# Editing a minibinder against a DUF4348 domain-containing protein

The target is a DUF4348 domain-containing protein from Mucilaginibacter sp. PPCGB 2223.

Target sequence: MMMACNGRHDKTVLSADKSFDAFFQLFKTDSVFQKSRIIFPLKVFTAGDEGESDTKTVTETRMKFIGLFIDKSEKGIVIKKMLSGNKTNIRFQIQDTGFEEEFTFIKINSKWYLSSVTDNSD

Starting binder: MEVLRISVVAESGGEVFEDTIYLPVTRDENGEIPVDLDDIFREIERIRKEAEKKGKEKLAKKFLKESLRALFMAFLDIPLPPGSRVELVVRN

The two are predicted to dock like this:
Amino acid sequence: MMMACNGRHDKTVLSADKSFDAFFQLFKTDSVFQKSRIIFPLKVFTAGDEGESDTKTVTETRMKFIGLFIDKSEKGIVIKKMLSGNKTNIRFQIQDTGFEEEFTFIKINSKWYLSSVTDNSD
Amino acid sequence: MEVLRISVVAESGGEVFEDTIYLPVTRDENGEIPVDLDDIFREIERIRKEAEKKGKEKLAKKFLKESLRALFMAFLDIPLPPGSRVELVVRN
């Protein structure tokens, strides 16, 4: 039993919403916490190269952990954060590939949630 | 050992760029498959070097974009475009 790890995890979860940055650190690394802070069905918007647009929805039971945020490497990733009151947008790019995803977070009852994803890959 | 296999064909102007990306994966304590970005960057660099030797840098960039999109969409359980595959395979 790893009581120290368990106690540290519980304390971190209780303080997760003290700031967006604290929330996002836990959201990035804890798969159970991540799913608990996603508004399902999650709306995913795609914009095609030829002006197409599409909206898909993702259910909790079929979604896998979004591990692209894990900070094992700092090269080639660009993250832009736009925080405005109860809304934060995170643009995640893998440099020089054209891959870009925008994550929209909203604050509800003092807790942050992922509310939508926009695939801006061109 | 489990490996994610990503197969995409990038096409433009009648030319094609095709390769397969293999990402080793280790399940975490919740059974999820977090992808190591170091492995992704290693594959990106390999493909860029091959494309530079063949003068296909723009087409390889499209291949990388579509491969990363396919990986992301597969994790969301969103249908992939025709010709794209993301598969979890067992390797000895």
């Amino acid at each position: 039993m790893m009581m120290a790890c368990n106690g540290r995890h519980d304390k971190t979860v209780l303080s997760a919403d003290k700031s967006f940055d604290a929330f996002f650190q836990l959201f990035k690394t804890d798969s159970v916490f991540q799913k608990s802070r996603i508004i399902f069905p999650l709306k995913v918007f795609t914009a095609g190269d030829e002006g197409e647009s599409d909206t898909k929805t993702v259910t909790e039971t079929r979604m896998k952990f979004i591990g692209l945020f894990i900070d094992k490497s700092e090269k080639g990733i660009v993250i832009k954060k736009m925080l405005s009151g109860n809304k934060t947008n995170i643009r995640f790019q893998i440099q020089d590939t054209g891959f870009e995803e925008e994550f929209t977070f909203i604050k509800i009852n003092s807790k942050w949630y992922l509310s939508s994803v926009t695939d801006n890959s061109d | 050992m489990e490996v994610l296999r990503i197969s995409v064909v990038a096409e433009s102007g009648g030319e094609v760029f095709e390769d397969t990306i293999y990402l080793p994966v280790t399940r975490d304590e919740n059974g999820e498959i977090p992808v190591d970005l170091d492995d992704i960057f290693r594959e990106i660099e390999r493909i860029r070097k091959e494309a530079e030797k063949k003068g296909k840098e723009k087409l390889a960039k499209k291949f990388l974009k579509e491969s990363l999109r396919a990986l992301f969409m597969a994790f969301l359980d969103i249908p992939l475009p025709p010709g794209s595959r993301v598969e979890l395979v067992v390797r000895n």

All structures and binding outcomes here are computer predictions, not measurements.

## Round 1: D36H + F41L + K61R + A74S

In the starting binder, Phe41 rests on target Lys75, Gly76 and Ile77, and Lys61 on target Asp96 and Thr97. Binder Asp36 and Ala74 have no stable partners.

With these edits, the binder is predicted to bind more tightly and becomes the reference, the best design so far, on which further edits are made. Arg61 adds a salt bridge to target Asp122, while Leu41 keeps only target Ile77. The charge pairing may help, but no edit is tested alone.

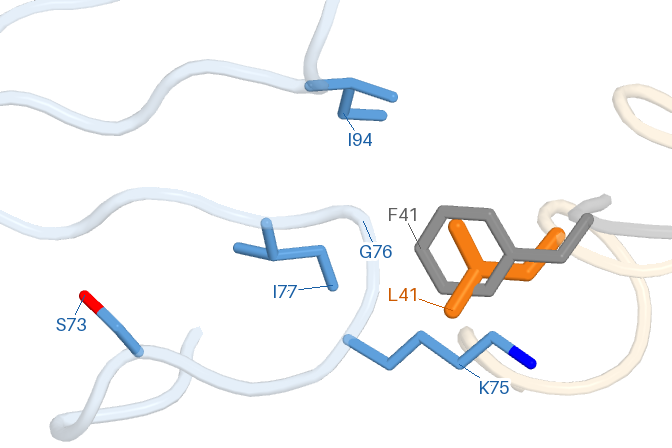
F41L, with the old side chain gray, the new one orange, and target residues including Lys75, Gly76 and Ile77 blue. In every panel, a dashed line is a polar contact in that particular model; only those that persist from model to model count as bonds in the text.

## Round 2: D28T + L41M + R61T + F72R

Binder Asp28 grazes target Ser31, Leu41 touches target Ile77, and Arg61 pairs with target Asp122. Phe72, on the binder's second helix, sits among target Ile66, Phe99, Glu101, Phe103 and Val117.

For predicted binding, the set is detrimental, and the reference stays. Arg72 forms a salt bridge with target Glu101 but leaves the hydrophobic cluster, and Thr61 cannot pair charges. Either loss could outweigh the new bridge.

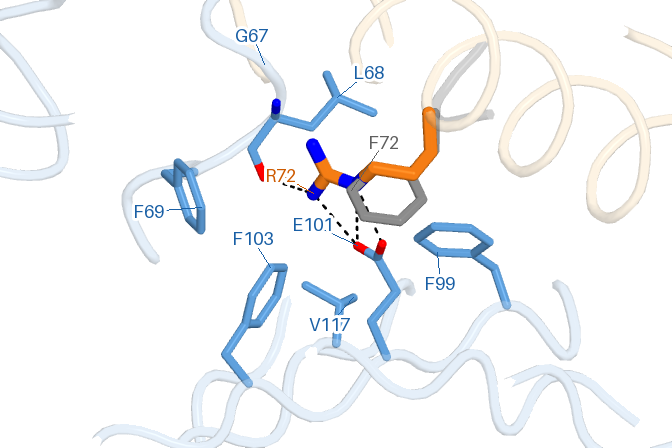
F72R beside target Phe99, Glu101, Phe103 and Val117.

## Round 3: N30Y + E32F + R69K + F75K

Binder Asn30 and Glu32 hydrogen-bond to target Ser31 and the Phe65 backbone, respectively. Binder Arg69 pairs with target Asp119, and Phe75 lies against target Lys64.

The modeled complex suggests that these edits loosen binding, so they are dropped. Lys69 keeps the salt bridge and Lys75 a backbone bond to target Lys64, but the new aromatics trade hydrogen bonds for packing, possibly a poor exchange.

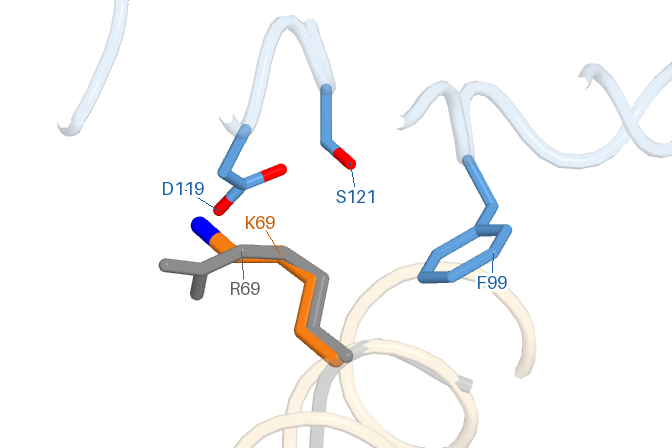
R69K with target Phe99, Asp119 and Ser121.

## Round 4: K65I

Lys65, on the binder's second helix, runs along target Gly98, Ser121 and Asp122, hydrogen-bonding to the Asp122 backbone.

With K65I, predicted binding is much weaker, and the reference keeps lysine. Ile65 reaches only target Thr97 and Gly98, and binder Arg48 loses its bond to target Gln95. A short, branched, nonpolar side chain probably cannot engage the target's acidic C-terminal end.

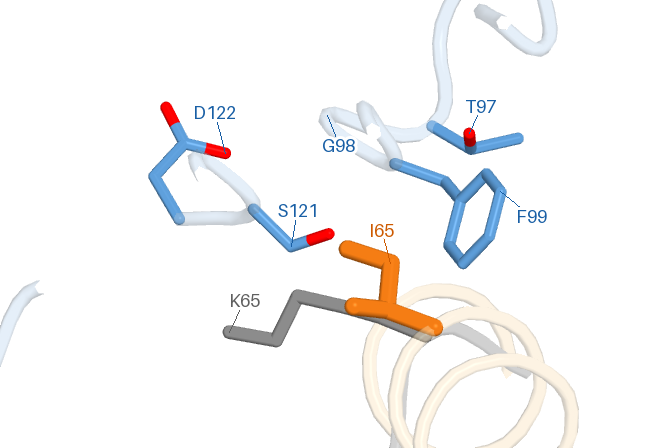
K65I near target Thr97, Gly98, Ser121 and Asp122.

## Round 5: P34A

Pro34, on a binder strand, leans on target Phe65.

For modeled binding, P34A is beneficial, and this design becomes the reference. Ala34 settles against target Gly67 and Phe69, binder Val35 gains a backbone-to-backbone hydrogen bond with target Gly67, and binder Asp28 bonds to target Ser31. A small residue without proline's ring likely lets this segment lie closer along the target loop.

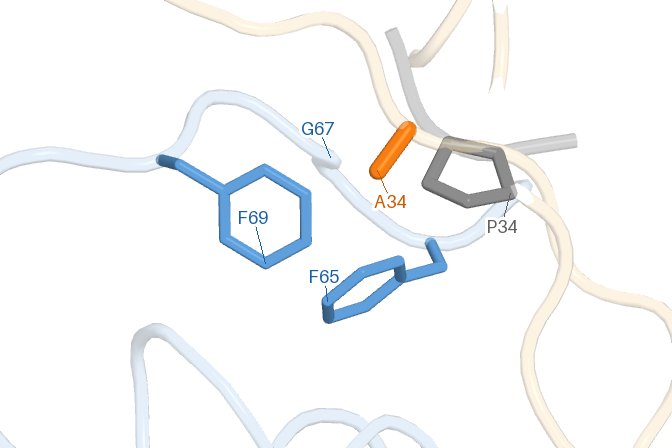
P34A alongside target Phe65, Gly67 and Phe69.

## Round 6: L37M

Leu37, on the binder's first helix, nestles among target Phe69, Ile70, Ile77 and Phe92.

The model suggests that L37M leaves binding about the same, and it is not kept. Met37 still meets target Ile77 and Phe92, exchanging the others for target Leu68 and Asp71, with a backbone hydrogen bond to the latter. This patch seems to accept either hydrophobic shape.

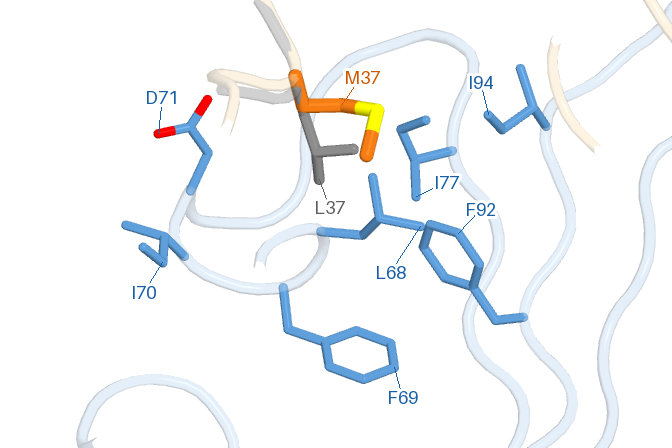
L37M among target Leu68, Asp71, Ile77 and Phe92.

## Round 7: H36V + L37H + L76Y + D77Y

Binder His36 touches target Phe69, next to binder Leu37 in its hydrophobic patch. Binder Leu76 contacts target Val44, Met63 and Ile66, and Asp77 pairs with target Arg62.

With these edits, the binder is expected to bind less tightly, so the reference stands. Val36 loses contact, Tyr77 gives up the salt bridge, and Tyr76 extends to target Val117. His37 bonds to the target Leu68 backbone but puts a polar ring among nonpolar groups. That mismatch and the missing bridge are plausible costs.

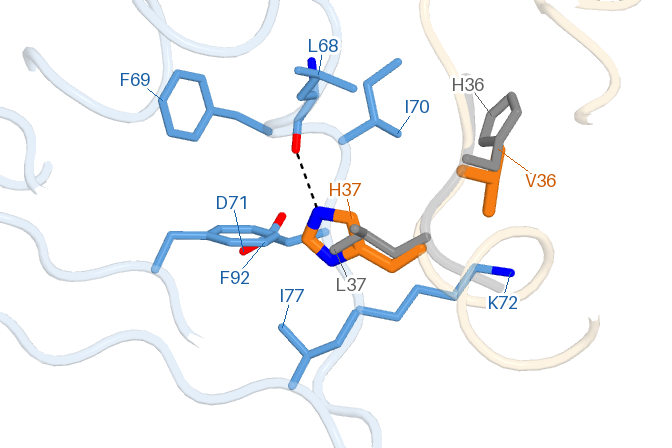
L37H and H36V near target Leu68, Phe69, Ile70, Ile77 and Phe92.

## Round 8: A34L + V35T + K65H + S74Q

Binder Ala34 and Val35 adjoin target Gly67, Lys65 reaches the target's C-terminal end, and Ser74 brushes target Lys64.

The combination is detrimental to computed binding and is set aside. Leu34 shifts to target Phe65 and Ile70, while Thr35 and His65 keep their partners and add hydrogen bonds. Bulk at position 34 may spoil the fit, though the contacts give no clear explanation.

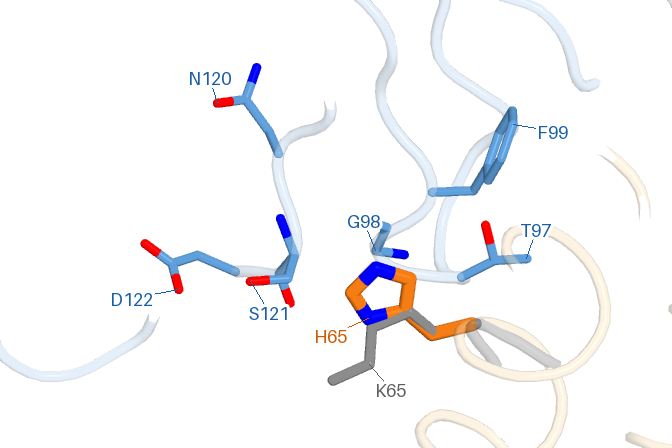
K65H with target Gly98, Phe99, Ser121 and Asp122.

## Round 9: I78L

Ile78, in a binder loop, covers target Val44, Lys56 and Val58.

The modeled complex shows essentially unchanged binding, and isoleucine stays. Leu78 covers the same residues, suggesting that branching matters little here.

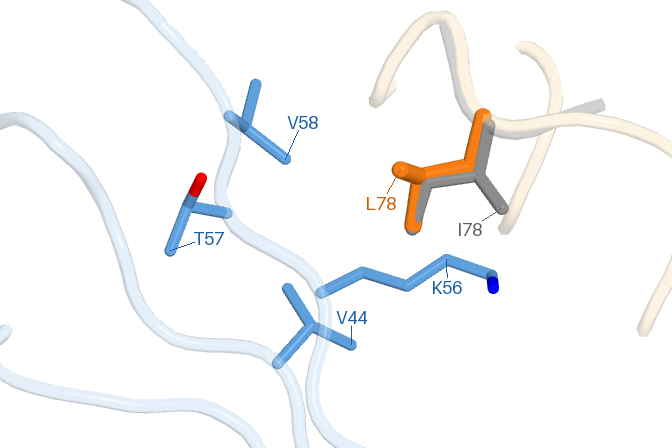
I78L against target Val44, Lys56 and Val58.

## Round 10: G13D

Gly13 sits in a binder loop away from the target.

With G13D, the binder is predicted to bind about as tightly, and the reference is unchanged. Asp13 also finds no partner, which likely explains the result.

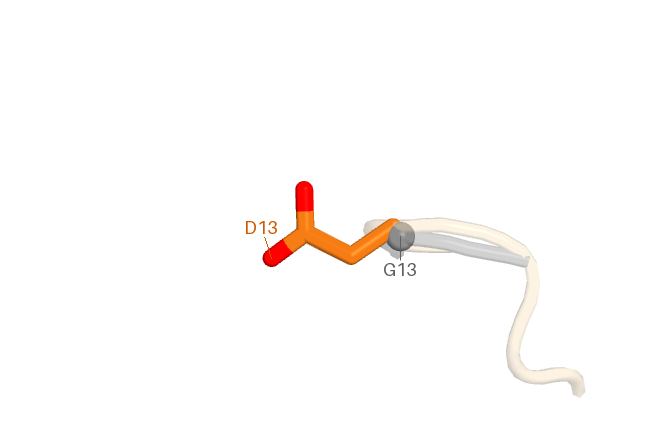
G13D, with no target residue close enough to draw.

## Round 11: R48D + R69M + F72Y + I78L

Binder Arg48 bonds to the target Gln95 backbone, and Arg69 pairs with target Asp119. Binder Phe72 fills its hydrophobic cluster, and Ile78 covers target Val44 and Val58.

For predicted binding, this set is strongly detrimental and is discarded. Asp48 disengages, Met69 has no salt bridge, and Tyr72 loses target Ile66, Phe103 and Val117, perhaps because its hydroxyl resists burial. Since I78L alone is neutral, the cost probably lies among the other edits.

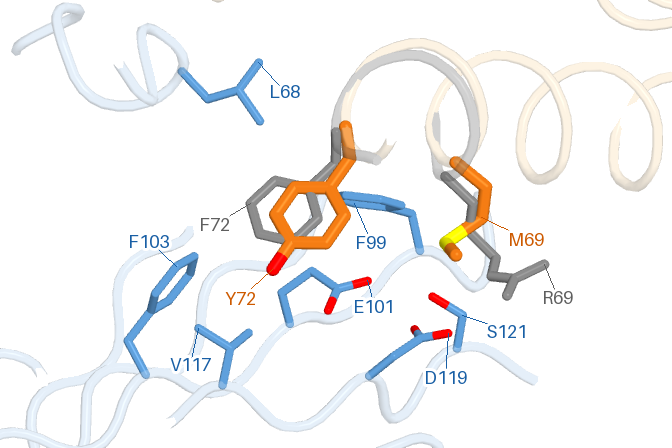
F72Y and R69M beside target Phe99, Phe103, Val117 and Asp119.

## Round 12: E32W + R48L + R69F + L76S

Binder Glu32 and Arg48 bond to the target backbone at Phe65 and Gln95, respectively. Binder Arg69 pairs with target Asp119, and Leu76 rests on target Val44, Met63 and Ile66.

The model suggests that these edits greatly loosen binding, and none is kept. Trp32, Leu48 and Phe69 lose those polar links, while Ser76 touches only target Val58. Hydrophobic groups at polar sites and a small polar group at a hydrophobic site may both contribute.

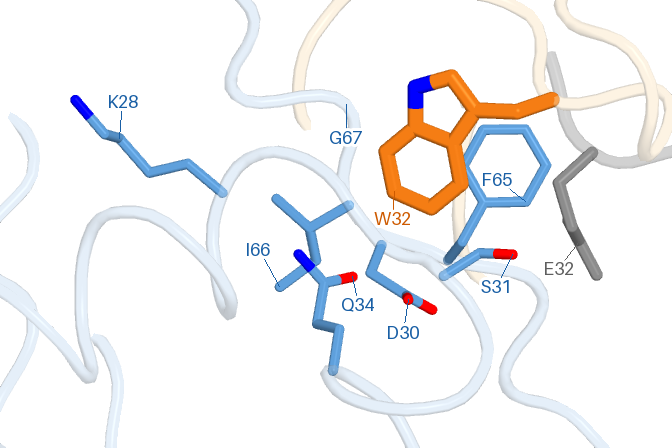
E32W near target Ser31 and Phe65.

## Round 13: L71F

Leu71, on the binder's second helix, only skims target Leu68.

With L71F, modeled binding is about the same, so leucine remains. Phe71 makes no lasting contact, suggesting a peripheral position.

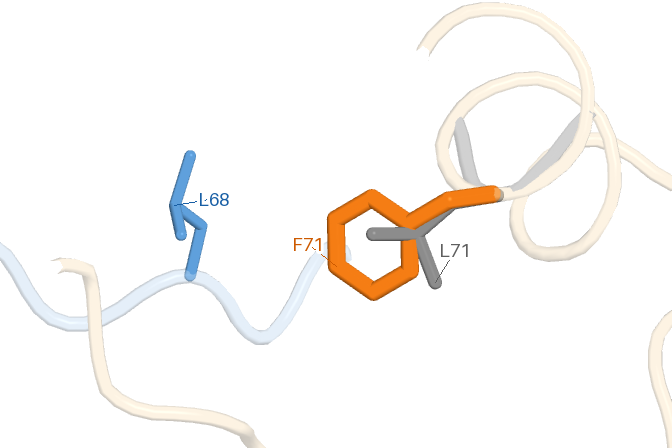
L71F and target Leu68.

## Round 14: L64M + K65Y + L68R + L71A

Binder Leu64 touches target Thr97, and binder Leu68 lies on target Ile94, Thr97 and Phe99. Binder Lys65 reaches target Asp122, while Leu71 is marginal.

The set is highly detrimental to predicted binding and is dropped. The binder cannot be placed reliably, so its new contacts are unknown. Losing Lys65 is a suspect, given round 4, but the edits cannot be separated.

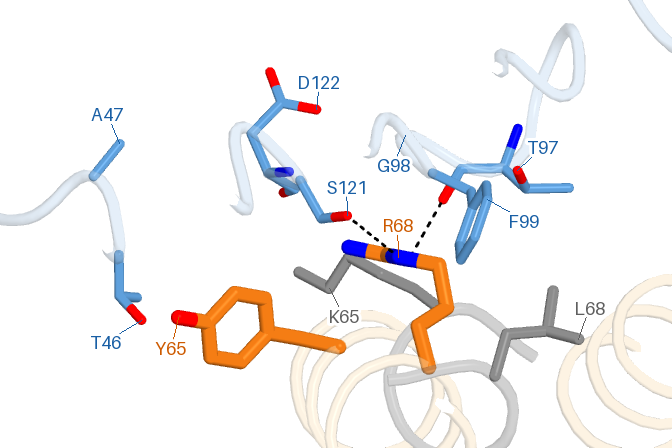
K65Y and L68R with target Thr97, Phe99 and Asp122.

## Round 15: A34P + H36D + K65R + R69K

Binder Ala34 and His36 both touch target Phe69, while binder Lys65 and Arg69 meet target Asp122 and Asp119, respectively.

The modeled complex suggests looser binding, and the reference stays. Pro34 returns to target Phe65 and Asp36 loses contact, although Arg65 gains a salt bridge to target Asp122 and Lys69 retains its own. Undoing P34A is a likely contributor, given round 5.

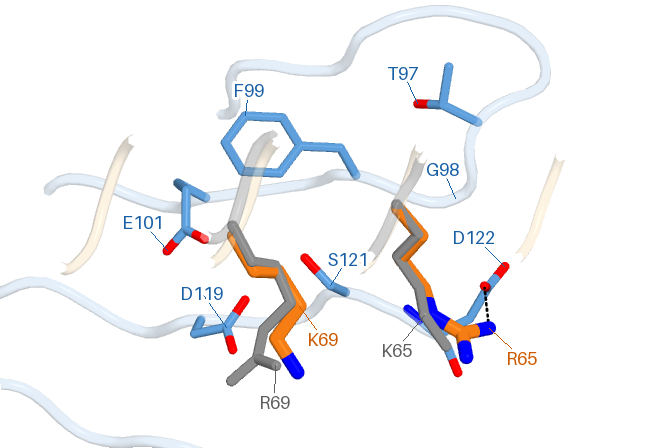
K65R and R69K near target Asp119, Ser121 and Asp122.

## Round 16: L68E

Leu68, on the binder's second helix, lies across target Ile94, Thr97 and Phe99.

With L68E, the binder is predicted to bind about as tightly, and the edit is not carried forward. Glu68 keeps these partners and hydrogen-bonds to target Thr97. Its carbon stem probably supplies the packing, with the new bond offsetting the cost of a charge.

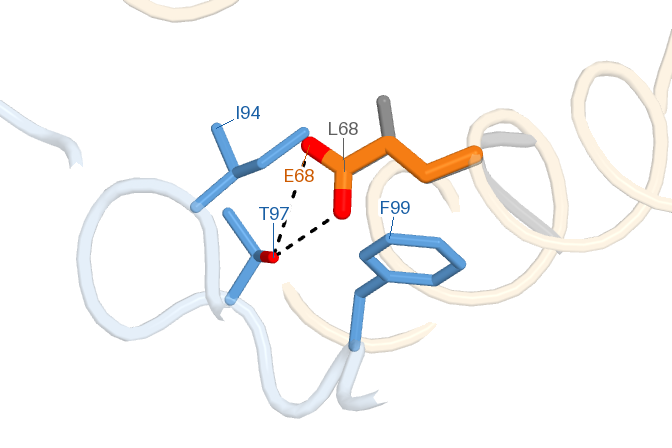
L68E against target Ile94, Thr97 and Phe99.

## The final design

The best design comes from round 5 and carries P34A + D36H + F41L + K61R + A74S. It is predicted to bind far better than the start, with a confidently modeled interface.

Final sequence: MEVLRISVVAESGGEVFEDTIYLPVTRDENGEIAVHLDDILREIERIRKEAEKKGKEKLARKFLKESLRALFMSFLDIPLPPGSRVELVVRN

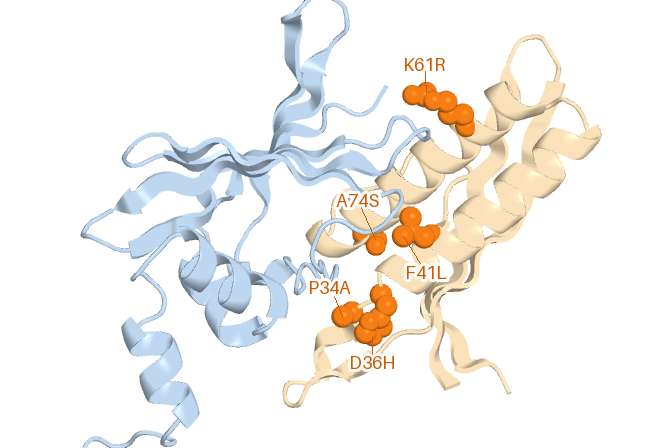
The final complex, with the target pale blue, the binder pale orange, and side chains that differ from the start as orange spheres.

## What this target wants from a binder

The predictions most clearly favor a small residue at binder position 34, beside the target's Gly67 loop, and a long, positive one at 65, reaching the target's C-terminal end. Single edits support both.

Combined edits suggest keeping binder Phe72, Leu37 and Leu76 on their hydrophobic patches. They also favor salt bridges from binder Arg69 to target Asp119 and from binder Asp77 to target Arg62, plus hydrogen bonds from binder Asn30, Glu32 and Arg48. The modeled binder tolerates methionine at 37, glutamate at 68 and leucine at 78, and gains nothing from the single edits at 13 and 71.

The predictions argue against proline or possibly bulk at 34, isoleucine at 65, polar groups at 37, 72 and 76, and nonpolar replacements for side chains that make salt bridges or hydrogen bonds.